# A minibinder for a DUF2846 domain-containing protein

The surface this binder covers, on a DUF2846 domain-containing protein from Gammaproteobacteria, is built from strands and loops that mix aromatic and aliphatic side chains with scattered charges. The 66-residue minibinder meets it with an N-terminal loop, two helices and the loop connecting them. All structures and outcomes here are computed rather than measured, and real binding may differ.

Target sequence: MPRTHTWIGLFLALACLQGCAHTDPLAGQPFFTEPVHTAPDTATVYFVRQYRQLSPQFITEVHVDGKSLGGLPTGGYFKVDLPAGVHRVRSNKTSILTDEATREFDLTVAAGKNYFVVDQDLWSEPKDGLTLGEMSNDIYRGSRHYFRWALLPEDAVVPYMPKYRLAKPADAK

Starting binder, the first running best: MGKLINVKDLNDDEARIALVMMKDEVKLKKIYLKDPSEAFGDPKEDIEKGKRIAKEIVKYLEERLA

In silico complex, binder last:
Amino acid sequence: MPRTHTWIGLFLALACLQGCAHTDPLAGQPFFTEPVHTAPDTATVYFVRQYRQLSPQFITEVHVDGKSLGGLPTGGYFKVDLPAGVHRVRSNKTSILTDEATREFDLTVAAGKNYFVVDQDLWSEPKDGLTLGEMSNDIYRGSRHYFRWALLPEDAVVPYMPKYRLAKPADAK
Amino acid sequence: MGKLINVKDLNDDEARIALVMMKDEVKLKKIYLKDPSEAFGDPKEDIEKGKRIAKEIVKYLEERLA
Repeated sequence: MPRTHTWIGLFLALACLQGCAHTDPLAGQPFFTEPVHTAPDTATVYFVRQYRQLSPQFITEVHVDGKSLGGLPTGGYFKVDLPAGVHRVRSNKTSILTDEATREFDLTVAAGKNYFVVDQDLWSEPKDGLTLGEMSNDIYRGSRHYFRWALLPEDAVVPYMPKYRLAKPADAK
Repeated sequence: MGKLINVKDLNDDEARIALVMMKDEVKLKKIYLKDPSEAFGDPKEDIEKGKRIAKEIVKYLEERLA
């Protein structure tokens, strides 16, 4: 029987595999507790990426007025204060299945308000008039997938947000 | 502006990568959310359709690459 070296090497290898297999881009990030509006002369905008079975591992990069907020994983959100007025939002994600799906739109915000801008993956065309920017494709055997940013009412979003975590900002390592 | 892909158009190398990624996504989803049907109160049938299609894509890729 090998005395110690093989056994120690096996434990270290198992620890590495477990760590790699459970890497989570939101690990350790705080959960949402409540909407907070701290600057009365600005709008607070929550960019939220809904949990979904398809494409959950792909990161959505979000830019506002040309400035990166960072990568937005499924189940994550950014919180940003913006001056009142019109802001240009751009998002893109790159994966083997969605090779640079880019969406751009204007977002108009007013001071003193919270906005919930939600990235949704849907399998039925949305007809609620809430779409800010959308793409769609036939991803598999006639199944059309709709990718949209939607401006959802606070009362439709906040009840589900306790399951969501604050995403790491741009330049975080 | 973006490029969207049907899975049938993946070459074999891309399909191998997609299969690994799709399987790993299921594991990550279990870490974040125990029941993804609770997200935002979206229609249950839309959420279940997405789950079914994800499983069908995995099955297709496994069979293609066997």

## The helices and their connecting loop

Y32H, in the first helix: keep or toss? Either, since predicted binding is about the same. Binder Tyr32 rests against target Tyr51, and histidine does likewise, suggesting that either ring serves. The starting design remains the running best.

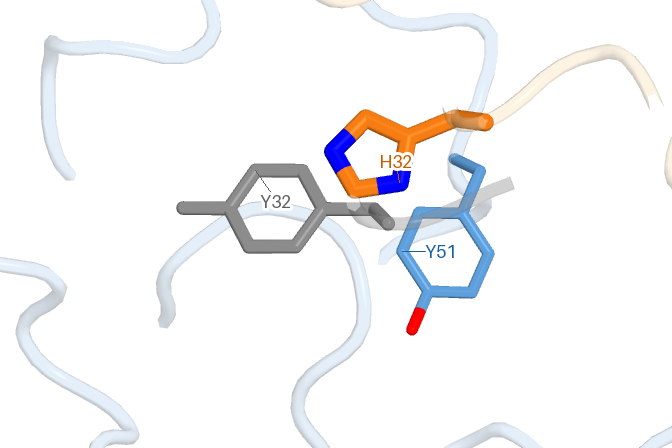
Y32H beside target Tyr51, with the old binder laid onto the new pose, the old side chain gray, the new one orange and the target blue. Only one of the repeated predictions is pictured each time, with dashes for its possible hydrogen bonds; the description keeps to bonds found in a majority of the models.

Does D46V, in the second helix, leave binding intact? No, it is predicted to impair it. Binder Asp46 lies against target Leu122 and Trp123 and hydrogen-bonds to the backbone of Trp123 and Ser124. Valine's side chain cannot form such bonds, a plausible cause, although this design has no reliable pose to inspect. Asp46 stays.

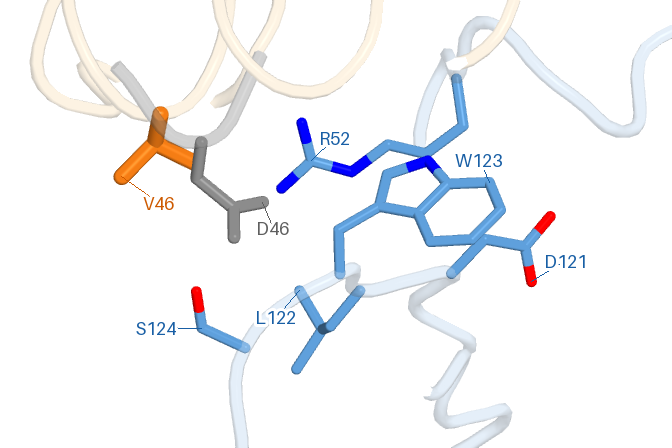
D46V with target Leu122, Trp123 and Ser124.

Is E38Y, in the connecting loop, expected to enhance or reduce affinity? To enhance it greatly. Binder Glu38 forms a salt bridge with target Lys163, whereas tyrosine packs against both Lys163 and target Tyr51. The pose also shifts: binder Ile17 reaches target Ile96, binder Asp24 meets target Leu54, and binder Glu25 leaves target Ser55 and Pro56 to pair with Arg52. The benefit may come from both the ring's broad surface and this reseating. This design becomes the running best.

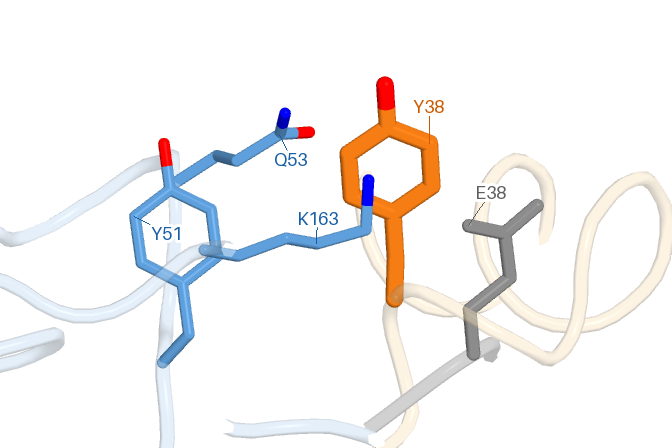
E38Y with target Tyr51, Gln53 and Lys163.

## The N-terminal loop and first helix

Do L4T and I5E together make this a weaker binder? Yes, it is predicted to be weaker. Binder Leu4 contacts target Thr98, Met135, Ser136 and Asn137, while threonine only grazes Leu97. Binder Ile5 packs against target Leu97 and makes backbone hydrogen bonds to it and Asn137; glutamate touches Thr98 and Asn137 without those bonds. Lost nonpolar packing may be responsible, but the edits are not separated here. Neither is kept.

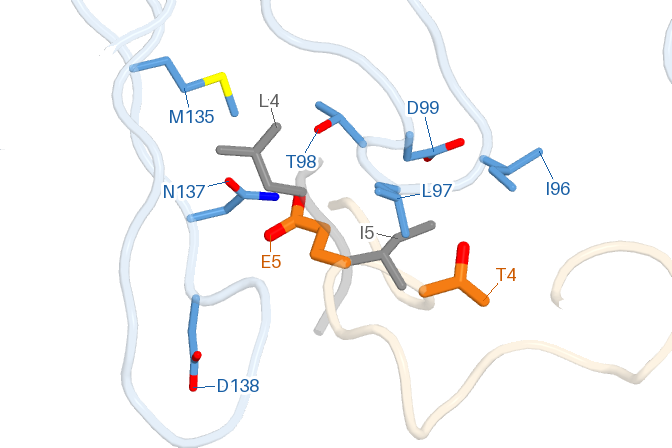
L4T and I5E with target Leu97, Thr98, Met135 and Asn137.

Would V20M with D24L, both in the first helix, tighten or loosen the grip? Loosen it, by prediction. Binder Val20 touches target Leu17, but methionine finds no lasting partner. Binder position 24 trades target Leu54 for Leu14. Binder Leu4 also changes partners, and the salt bridge from binder Glu25 to target Arg52 disappears, which may contribute. Both edits are dropped.

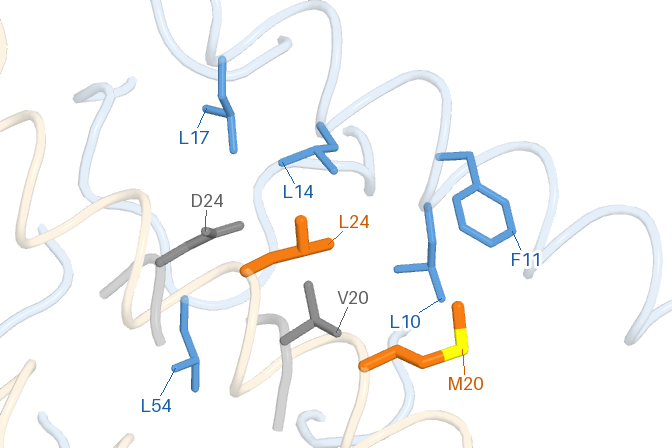
V20M and D24L with target Leu14, Leu17 and Leu54.

What is L4K likely to do to binding? It is predicted to do next to nothing. Lysine gives up binder Leu4's packing around target Thr98 and Met135, and neighbouring Ile5 loses its backbone hydrogen bonds. The contacts do not explain why this costs so little. Such tolerance hints that I5E was the more harmful partner of L4T. The running best is unchanged.

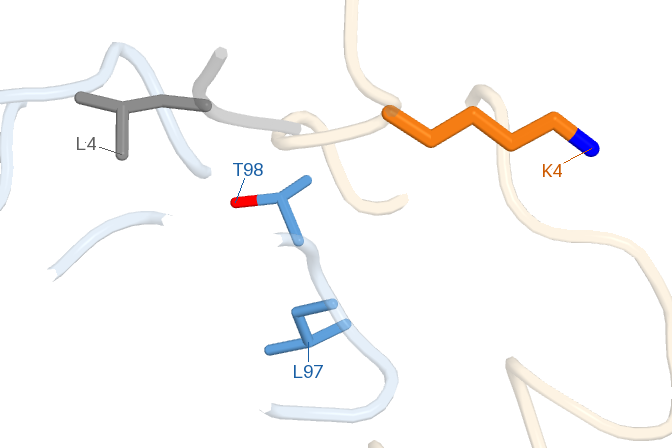
L4K near target Leu97 and Thr98, with the old binder laid onto the new pose.

K3F with L4P: keep or toss? Either, as modelled binding hardly moves. Binder Lys3 touches target Pro2 and Asp99 and pairs its backbone with Asp99 and Glu100; phenylalanine merely brushes Asp99. Proline retains only target Thr98 among Leu4's partners. These contacts may be dispensable, or the edits may offset each other. Neither is carried forward.

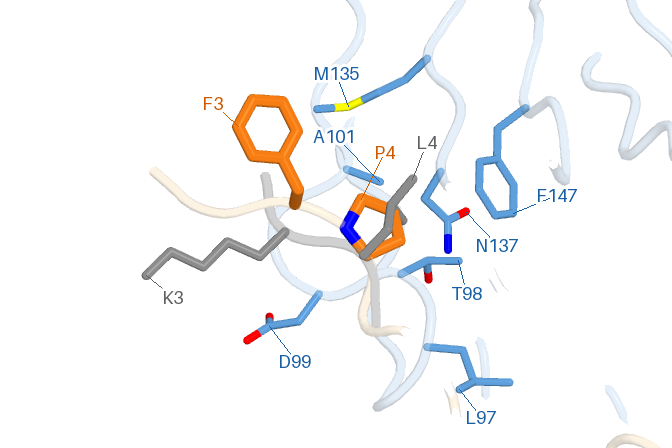
K3F and L4P with target Thr98, Asp99, Met135 and Asn137.

## The connecting loop and second helix

Does S37W leave binding intact? Yes, essentially untouched in the prediction. Binder Ser37 scarcely reaches target Tyr160 and Lys163, whereas tryptophan lies against both. The added contact brings no clear gain, perhaps because this loop position stays partly exposed to water. Ser37 remains.

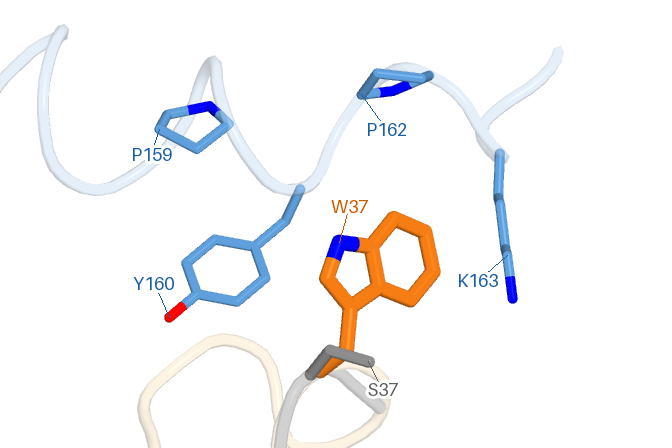
S37W with target Tyr160 and Lys163.

Is D46H expected to raise or lower affinity? To lower it. Histidine touches target Ser124 but lacks binder Asp46's hydrogen bonds to the target backbone. Binder Ala39 and Asp42 also lose their bonds to target Gln50. With valine and histidine both falling short, this site appears to prefer a compact carboxylate, well suited to accepting bonds from backbone amides. Asp46 stays.

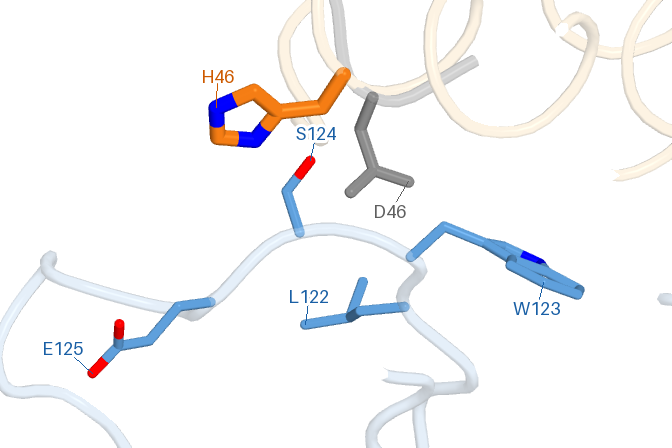
D46H with target Leu122, Trp123 and Ser124.

## Around target Arg52 and the binder's N-terminus

Do K27V and K29R, in the first helix, make a weaker binder? Yes, computed binding is weaker. Valine loses binder Lys27's contact with target Leu54, while arginine at 29 keeps a positive charge near target Arg52. Other helix residues take up packing against Leu54, but binder Glu25 loses its salt bridge. Unrelieved repulsion with less attraction could explain the result, though neither edit is isolated. Both are discarded.

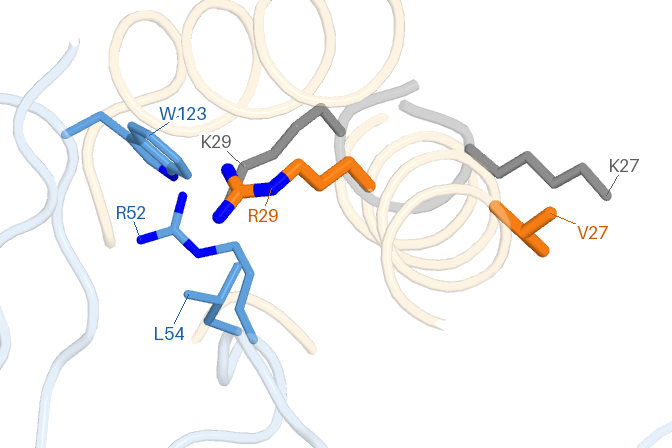
K27V and K29R with target Arg52, Leu54 and Trp123.

Would K3H with V7Y tighten or loosen the hold on the target? It is predicted to loosen sharply. In the running best, binder Lys3 pairs its backbone with target Asp99 and Glu100, while binder Val7 pairs with target Ile139 and rests against Tyr140. The edited design has no dependable pose. A bulky tyrosine might disrupt the backbone pairing, but histidine could share the blame. Neither is kept.

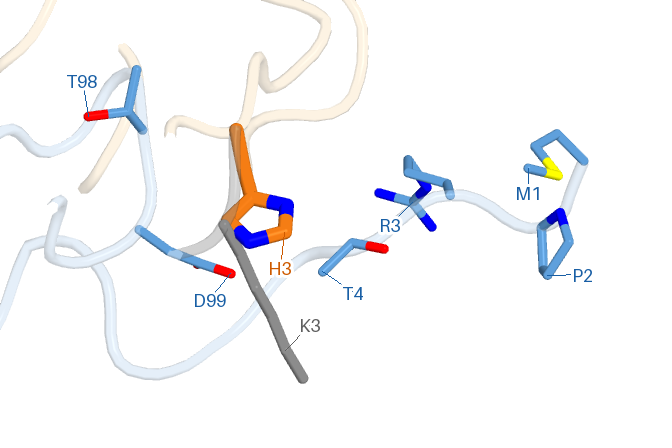
K3H with target Pro2, Arg3, Thr98 and Asp99.

What is E25R, in the first helix, likely to do? Diminish predicted binding severely. Binder Glu25 forms a salt bridge with target Arg52 and both hydrogen-bonds to and packs against Trp123. Arginine yields no trustworthy pose, but reversing the charge would presumably turn attraction to Arg52 into repulsion. Glu25 stays.

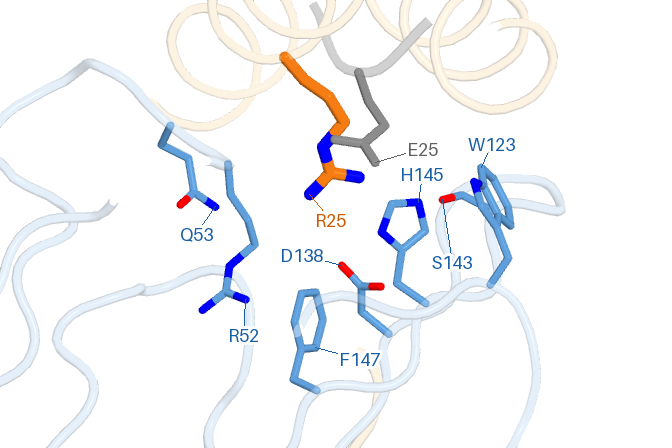
E25R with target Arg52 and Trp123.

## The binder's loops against the target's strands

I5F with F40L: keep or toss? Keep, because predicted binding improves. At binder position 5, phenylalanine preserves packing with target Leu97 and the backbone bond to Asn137, and adds Thr98 and Ile139. At position 40, the smaller leucine still meets target Val48, Val118, Tyr160 and Tyr164 but releases Gln50 and Val157. Both sites remain hydrophobic, and neither edit can take sole credit. Both enter the running best.

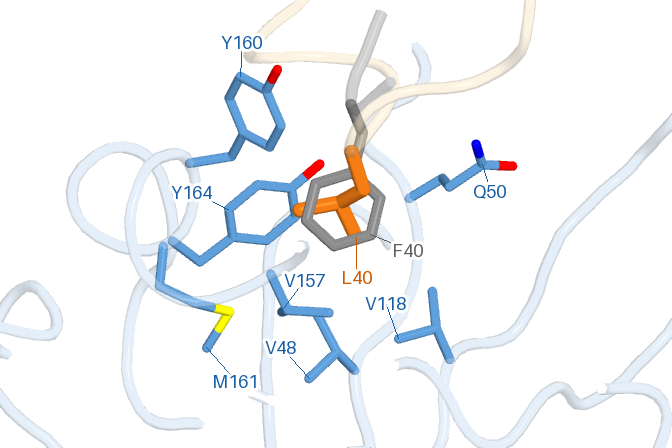
F40L with target Val48, Val118, Tyr160 and Tyr164.

Does K3F alone leave binding intact? Yes, and it is predicted to improve it. Binder Lys3 now touches target Asp99 and sits near the like charge of target Arg3. Phenylalanine instead settles against target Trp123, Ile139 and His145, with backbone bonds to Asn137 and His145. Binder Met1 also gains target Phe58, Lys93 and Asp121. Burying a ring and removing repulsion probably both help. The earlier K3F design carried Pro4 and lacked I5F and F40L, so context seems to matter. This becomes the running best.

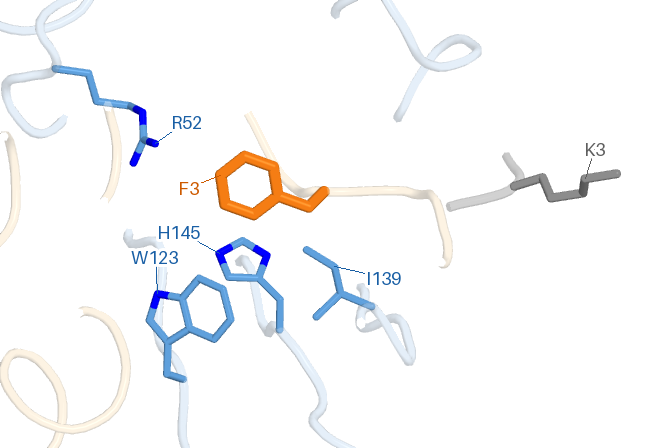
K3F with target Trp123, Ile139 and His145, with the old binder laid onto the new pose.

Is D42L, in the connecting loop, expected to enhance or reduce affinity? Neither. Binder Asp42 hydrogen-bonds to target Gln50 and Gln120, whereas leucine leans on target Leu122. Nonpolar packing seems to repay the lost polar contacts about evenly. Asp42 is retained.

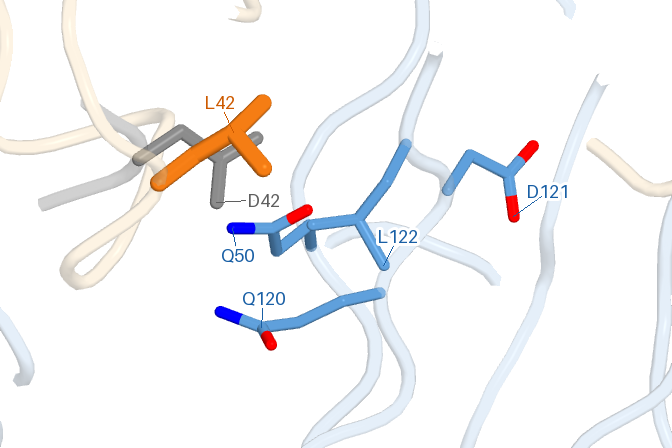
D42L with target Gln50, Gln120 and Leu122.

Do L4N and D42I make the binder weaker? Not weaker, just about equivalent in the prediction. Asparagine keeps binder Leu4's contacts with target Thr98 and Phe147, loses Ala101 and Met135, and adds a backbone bond to Thr98. Isoleucine at 42, like leucine, exchanges hydrogen bonds for target Leu122. Both positions appear tolerant, and neither edit is adopted.

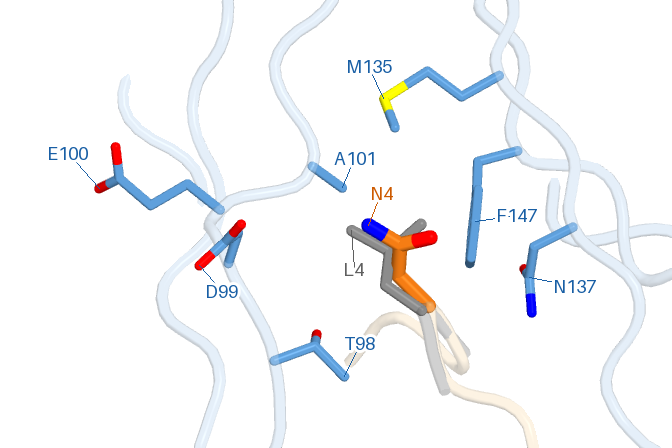
L4N with target Thr98, Ala101, Met135 and Phe147.

## The whole interface

The best design overall carries K3F, I5F, E38Y and F40L, and is predicted to bind far better than the start, with a confidently modelled interface.

Its sequence: MGFLFNVKDLNDDEARIALVMMKDEVKLKKIYLKDPSYALGDPKEDIEKGKRIAKEIVKYLEERLA

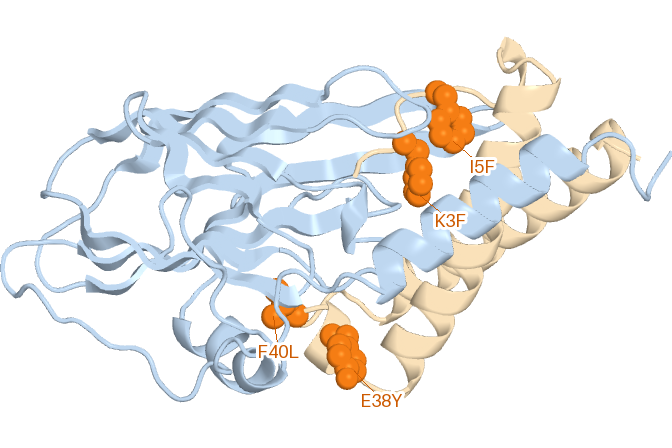
The final complex, with the target pale blue, the binder pale orange and side chains that differ from the start as orange spheres.

The predictions favor aromatic side chains at binder position 38, against target Tyr51 and Lys163, and at position 3, against target Trp123, Ile139 and His145. They also favor hydrophobic Phe5 and Leu40, taken as a pair. The polar anchors appear to be binder Glu25, facing target Arg52, and binder Asp46, bonded to the backbone of target Trp123 and Ser124.

Binder positions 4, 32, 37 and 42 allow some variety. The predictions argue against a positive charge at 25, valine or histidine at 46, and the combinations L4T with I5E, V20M with D24L, K27V with K29R and especially K3H with V7Y.